The binder covers a patch of a bacterial DUF4314 domain-containing protein where helices rich in charged side chains meet strands and loops bearing both polar and hydrophobic groups. The binder itself is an antibody Fv.

Target sequence: MDWELNERLKREWTDKFVVVDESRPELRRFQGIVGRVVTVNMNNRCIVDFQDGAWYDIHPDYLRMCENQEEARKKYDPKKNSAQPIPTRQS

Starting binder: VH: QVQLVQSGAEVKKPGASVKVSCKASGYTFTDHYINWVRQATGQGLEWMGWINPNSGNTGYAQKFQGRVTMTRNTSISTAYMELSSLRSEDTAVYYCARALKRYNPGALDYWGQGTTVTVSS VL: QSVLTQPPSVSAAPGQKVTISCSGSSSNINDNFVSWYQQLPGTAPKLLIYDNNERPSGIPDRFSGSKSGTSATLGITGLQTGDEADYYCGTLDNSLKKGFVFGGGTKLTVL

Folding the sequences together gives this model.
Amino acid sequence: MDWELNERLKREWTDKFVVVDESRPELRRFQGIVGRVVTVNMNNRCIVDFQDGAWYDIHPDYLRMCENQEEARKKYDPKKNSAQPIPTRQS
Amino acid sequence: QVQLVQSGAEVKKPGASVKVSCKASGYTFTDHYINWVRQATGQGLEWMGWINPNSGNTGYAQKFQGRVTMTRNTSISTAYMELSSLRSEDTAVYYCARALKRYNPGALDYWGQGTTVTVSS
Amino acid sequence: QSVLTQPPSVSAAPGQKVTISCSGSSSNINDNFVSWYQQLPGTAPKLLIYDNNERPSGIPDRFSGSKSGTSATLGITGLQTGDEADYYCGTLDNSLKKGFVFGGGTKLTVL
């Protein structure tokens, strides 16, 4: 195990917003979906969260870091209204 | 100055529910996950779950799945944790804590003062 | 039964050095960044170390963190009586899906 390579990958990729290489058939279902790298495991693969209830183990070669991370975050985590329903008979 | 201020102490009977609030200030509330952690007297820290305040998405510890609900109101920068079907072993101090990194539920850099919940018959 | 195992207690005299271990597995400590927390008596926890070895602003450099394989270590040098507290490690655990875990905690006594 190349520990220094793994630590470098962890620091480079962790918390980055990414998209998949759409040419890979096994990744096509994530086409156009921004994911977040949770960590890089000891096999040097990214653990990616697409917010569908699972985490996915993907080699960095099949990911692209989004160039504008803030815009990617907005796509990944769009603000959702948290307002409570307005009571119809109360003020 | 980042600050998390929690609601006051609660006394509950078994079978009831409790809802603890956590009001955040000094930062952009929607940029950081809020975690909930509890601690029974003389015991260690027990992670309960997190909420992403921007989307409302949550992740719960398996032990609490089905009994815990974490919500927020972004207009008042407040997170909530509700625990139902209370038992005496739920007696603990409940903390909210902010995740240090934007968009990541890990490392908890600011903590609320804690809310004591006592469950007794 | 904590997923992360810490010694229940350690002790040393003022001015000495102590280390506190945190043992886990490949799915938590090995794969993920480790953080450490100090809890002084009667207070909320405070972050001491994040990302294995980084100190937040205001944490003196006599606190240090390291990680090797499935084990993480908190080091405290120049021990002071004010360091008497409970110390917890924490990290994500991939097997728990979006789950965070704490170690069982270590009580540090300064004699």

Binder residues carry the prefix H: for the heavy chain or L: for the light chain, and are numbered sequentially along each chain. Residues without a prefix belong to the target. Each trial mutates the baseline, the best design so far, and is compared with it. All structures and outcomes here are computed predictions, with no experiment behind them.

Problem: L:K98, in CDR-L3, rests against W55. Would the binder be expected to bind better or worse after L:K98L?

Solution: Worse, apparently, so lysine stays. The variant cannot be placed reliably on the target. Leucine is hydrophobic, but its shorter, branched side chain may lie along a tryptophan ring less well than the long, positively charged lysine.

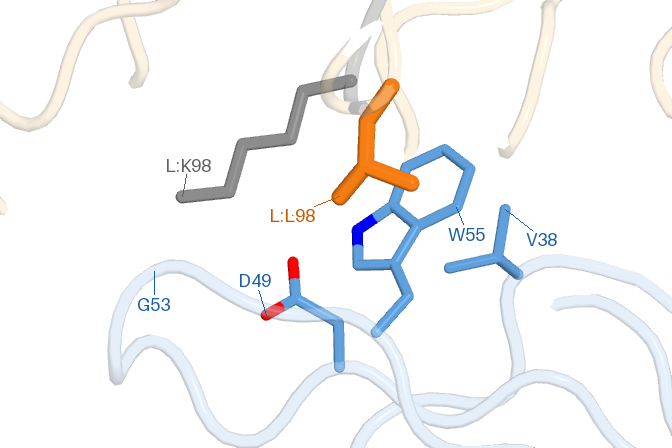
L:K98L laid onto the baseline pose, with the old side chain gray, the new one orange and target residues V38, D49, G53 and W55 blue. Throughout, dashed lines are the polar contacts of just the one model drawn; the text goes by what most predictions agree on, which may be fewer bonds.

Problem: L:N53, in CDR-L2, only grazes R11. Is predicted binding lost with L:N53S?

Solution: Yes, it declines, and the mutation is dropped. The variant's position is uncertain. Serine may be too short to reach the arginine, though so faint an original contact explains little.

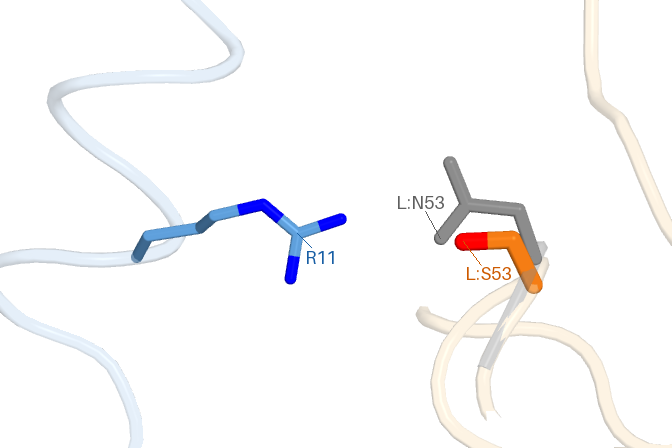
L:N53S beside target residue R11.

Problem: L:F33, in CDR-L1, lies against K10, R11 and T14. Does the L:F33L variant retain less predicted affinity than the baseline?

Solution: Yes, it retains less, so phenylalanine stays. No dependable pose emerges. A broad aromatic face probably covers the long lysine and arginine side chains better than leucine does, and it can also attract their positive charges.

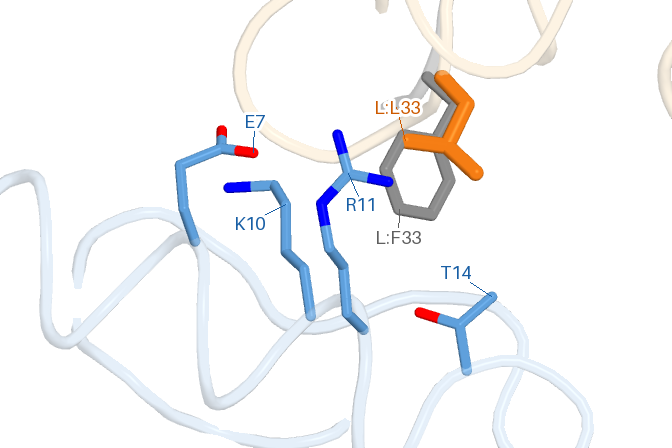
L:F33L laid onto the baseline pose, with target residues E7, K10, R11 and T14.

Problem: H:S55, in CDR-H2, hydrogen-bonds to D77. Is the H:S55T variant predicted to be a stronger binder than the baseline?

Solution: No, weaker, and serine remains. The new contacts are uncertain. Since threonine keeps the hydroxyl, its extra methyl group may crowd the loop or turn that hydroxyl away from D77.

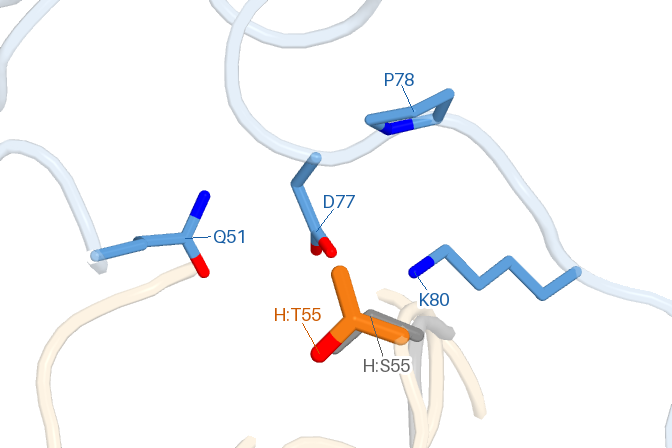
H:S55T laid onto the baseline pose, near target residues Q51, D77, P78 and K80.

Problem: L:N94, in CDR-L3, makes only glancing contact with T39, I47 and W55. Would the binder be expected to bind better or worse after L:N94L?

Solution: Better, and this variant becomes the baseline. Leucine settles against T39 and W55, while L:N32 loses its packing against T39. A nonpolar side chain of similar size likely suits the threonine methyl group and tryptophan ring better than a polar amide.

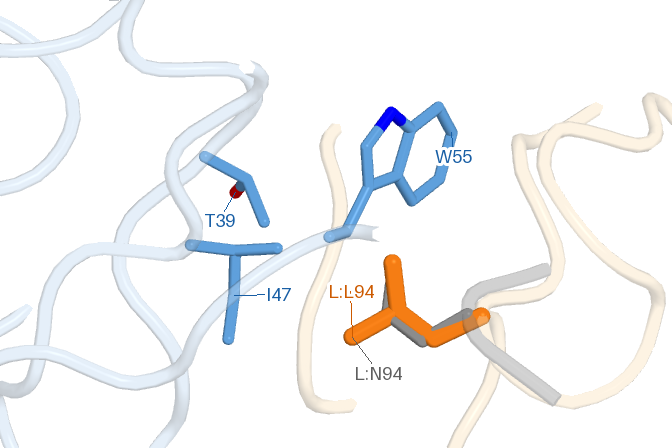
L:N94L with target residues T39, I47 and W55.

Problem: L:L94 now sits against T39 and W55. Is predicted binding lost with L:L94Y?

Solution: Yes, it declines sharply, so leucine stays. The tyrosine variant has no well-defined placement. Its large, rigid ring may not fit the space that leucine fills.

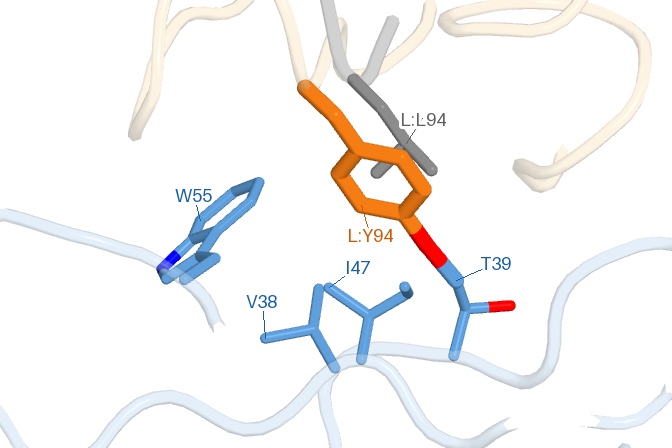
L:L94Y with target residues V38, T39, I47 and W55.

Problem: L:D31, in CDR-L1, hydrogen-bonds to T39 through its backbone, leans on N41, and hydrogen-bonds to the backbone of M42 through its side chain. Does the L:D31G variant retain less predicted affinity than the baseline?

Solution: Yes, far less, and aspartate remains. The bound arrangement is unresolved. Glycine has no side chain to offer M42, and its flexibility may also loosen the backbone that meets T39.

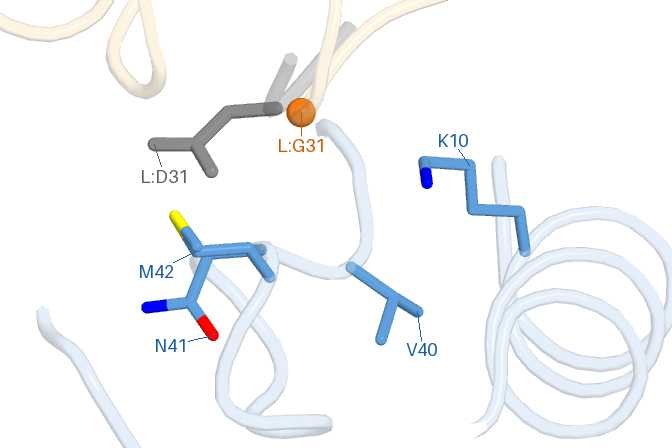
L:D31G with target residues K10, V40, N41 and M42.

Problem: H:Y103, in CDR-H3, lies against R73 and hydrogen-bonds to it. Is the H:Y103G variant predicted to be a stronger binder than the baseline?

Solution: No, much weaker, so tyrosine stays. No trustworthy complex is obtained. Removing both ring and hydroxyl probably leaves a gap beside R73 and makes the loop more mobile.

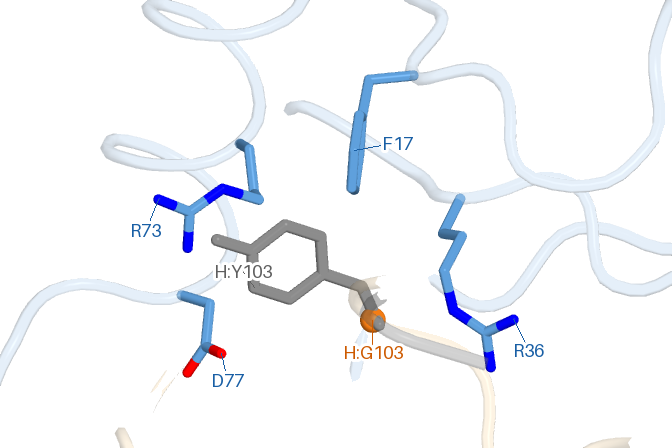
H:Y103G with target residues F17, R36, R73 and D77.

Problem: L:L94 provides nonpolar contact with T39 and W55. Would the binder be expected to bind better or worse after L:L94D?

Solution: Far worse, apparently, and leucine is retained. Where the variant would sit is unclear. Aspartate is close to leucine in size, but stripping water from its charge is costly. Taken with asparagine and tyrosine, it suggests that this site prefers a nonpolar group of moderate bulk.

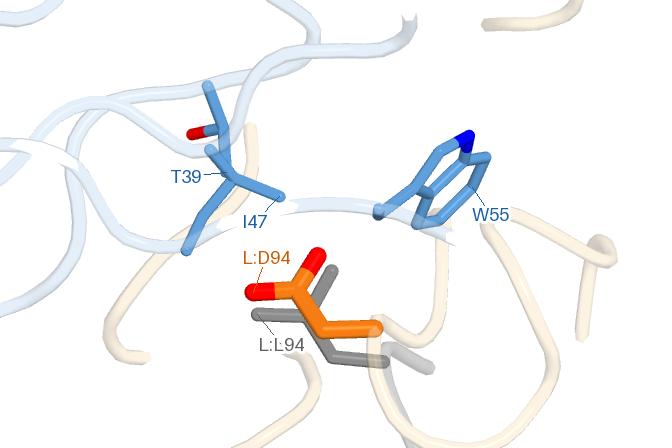
L:L94D laid onto the baseline pose, with target residues T39, I47 and W55.

Problem: L:N32, in CDR-L1, just brushes K10 and T39. Is predicted binding lost with L:N32D?

Solution: Yes, it falls steeply, and asparagine stays. The variant cannot be positioned with confidence, and the light original contacts do not explain so large an effect. Although K10 might seem to welcome an acid, another negative charge next to L:D31 could disturb the loop.

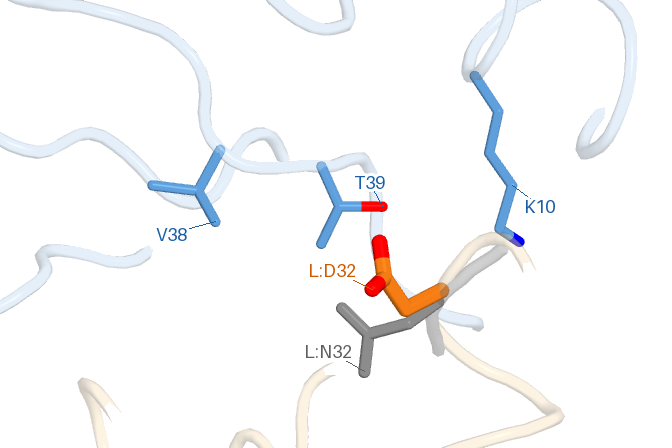
L:N32D with target residues K10, V38 and T39.

Problem: H:N54, in CDR-H2, hydrogen-bonds to the side chain and backbone of D77, nestles against D77 and K79, and shares a backbone-to-backbone hydrogen bond with K80. Does the H:N54K variant retain less predicted affinity than the baseline?

Solution: Yes, much less, so the baseline stands. No reliable contacts can be assigned. Lysine could in principle pair with D77, but it is probably too long to reproduce the amide's close-range bonds, and it brings positive charge near K79 and K80.

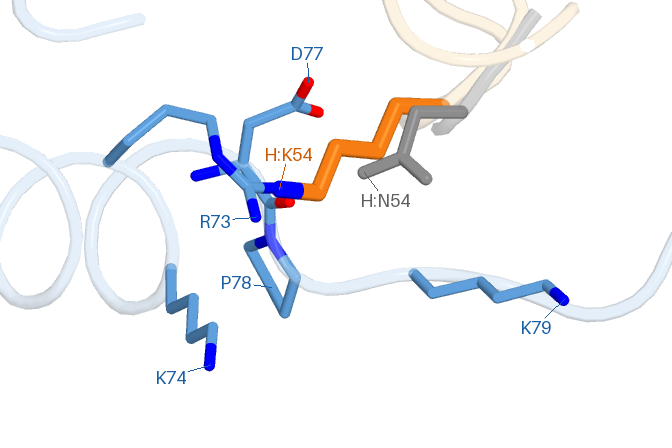
H:N54K laid onto the baseline pose, with target residues R73, K74, D77, P78 and K79.

Problem: L:D31 touches N41 and forms hydrogen bonds with T39 and the M42 backbone. Is the L:D31Y variant predicted to be a stronger binder than the baseline?

Solution: No, far weaker, and aspartate stays again. The binding geometry is uncertain. With both glycine and tyrosine disfavored, the position seems to need a compact hydrogen-bond acceptor that fits against the target's backbone.

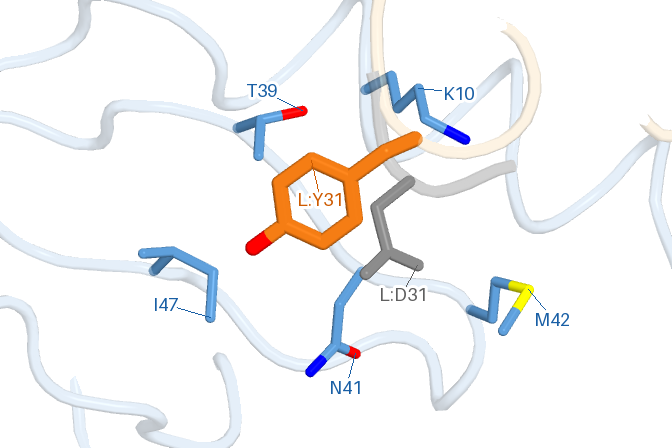
L:D31Y with target residues K10, T39, N41, M42 and I47.

Problem: H:Y103 meets R73 through packing and a hydrogen bond. Would the binder be expected to bind better or worse after H:Y103W?

Solution: Neither, it should be similar, and the baseline keeps tyrosine. Tryptophan lacks the hydrogen bond to R73, but it lies against F17 and R73 while its backbone hydrogen-bonds to R36. These changes plausibly balance, suggesting that either large aromatic ring can serve.

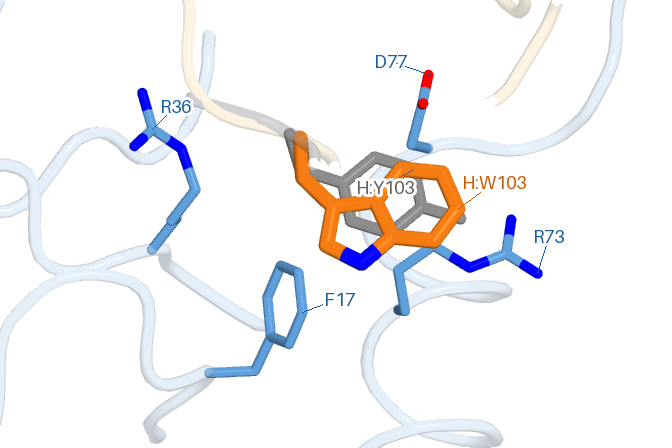
H:Y103W with target residues F17, R36, R73 and D77.

Problem: H:K101, in CDR-H3, makes only marginal contact with D15. Is predicted binding lost with H:K101G?

Solution: No, it is gained, and this variant becomes the baseline. Glycine has no lasting contact with the target, but its neighbors' contacts change. H:R102 now packs against R73, and H:Y103 rests on R36 and trades its hydrogen bond with R73 for one with D77. H:N104 loses its hydrogen bond and packing with D15. The benefit is probably indirect, with glycine freeing the loop to seat its other residues.

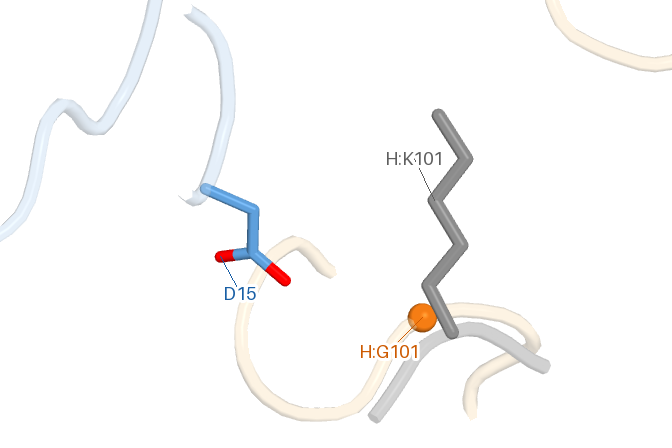
H:K101G beside target residue D15.

Problem: H:Y103 now lies among D15, F17, R36, R73 and D77, with a hydrogen bond to D77. Does the H:Y103R variant retain less predicted affinity than the baseline?

Solution: Yes, far less, so tyrosine remains. The binder shifts on the target, and arginine keeps only the contact with D15, where it forms a salt bridge. That pairing apparently cannot replace broad aromatic packing, and R36 and R73 may repel the new charge.

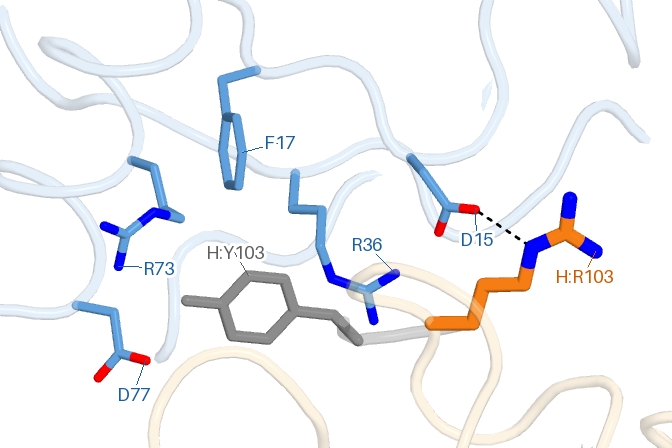
H:Y103R with target residues D15, F17, R36, R73 and D77.

Problem: L:N30, in CDR-L1, rests against M42. Is the L:N30G variant predicted to be a stronger binder than the baseline?

Solution: Yes, stronger, and the mutation is kept. Glycine gives up the M42 contact and hydrogen-bonds to K10 through its backbone, while H:N104 gains a hydrogen bond to R36. Asparagine makes the same kind of K10 bond in the starting design, so glycine may simply make that loop shape easier to hold.

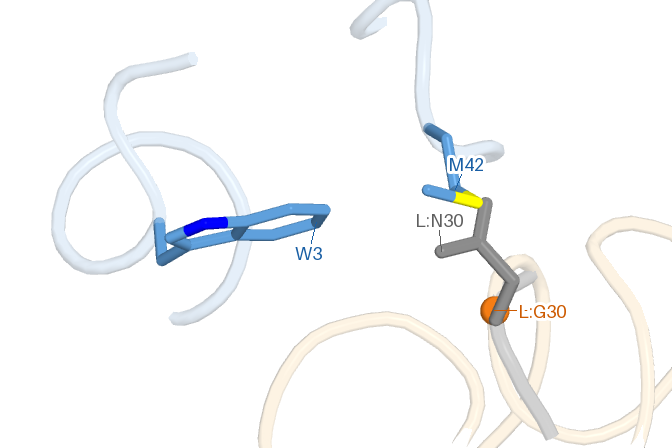
L:N30G with target residues W3 and M42.

The best design of the series carries H:K101G/L:N30G/L:N94L. It is predicted to bind far better than the starting design, and its interface is modelled with confidence.

Final binder: VH: QVQLVQSGAEVKKPGASVKVSCKASGYTFTDHYINWVRQATGQGLEWMGWINPNSGNTGYAQKFQGRVTMTRNTSISTAYMELSSLRSEDTAVYYCARALGRYNPGALDYWGQGTTVTVSS VL: QSVLTQPPSVSAAPGQKVTISCSGSSSNIGDNFVSWYQQLPGTAPKLLIYDNNERPSGIPDRFSGSKSGTSATLGITGLQTGDEADYYCGTLDLSLKKGFVFGGGTKLTVL

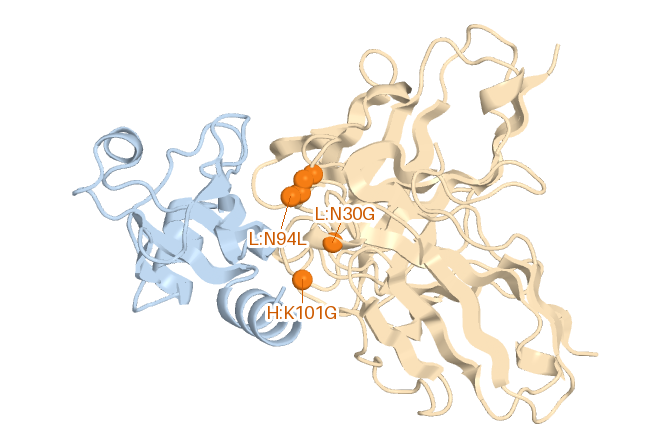
The whole final complex, with the target pale blue, the binder pale orange and the side chains that differ from the start as orange spheres.

On the heavy chain, the predictions favor a large aromatic residue at H:103, where tyrosine lies among F17, R36, R73, Y76 and D77. Tryptophan does about as well in the baseline where it is tried, while glycine and arginine do much worse. Near D77 they favor short polar side chains: H:N52 and H:N54 supply hydrogen bonds, and serine is preferred to threonine at H:55.

On the light chain, they favor a medium-sized hydrophobic residue at L:94 against T39, I47 and W55, with lysine at L:98 also meeting W55. They also favor aspartate at L:31 for the M42 backbone, an aromatic ring at L:33 across K10, R11 and T14, and asparagine at L:32 and L:53.

Glycine is favored at H:101 and L:30, where the original side chains touch the target little and flexibility probably helps. The changes to avoid, by these predictions, are stripping a well-engaged side chain, adding bulk at L:31 or L:94, and introducing charge at L:32, L:94, H:54 or H:103, even where an opposite charge lies nearby.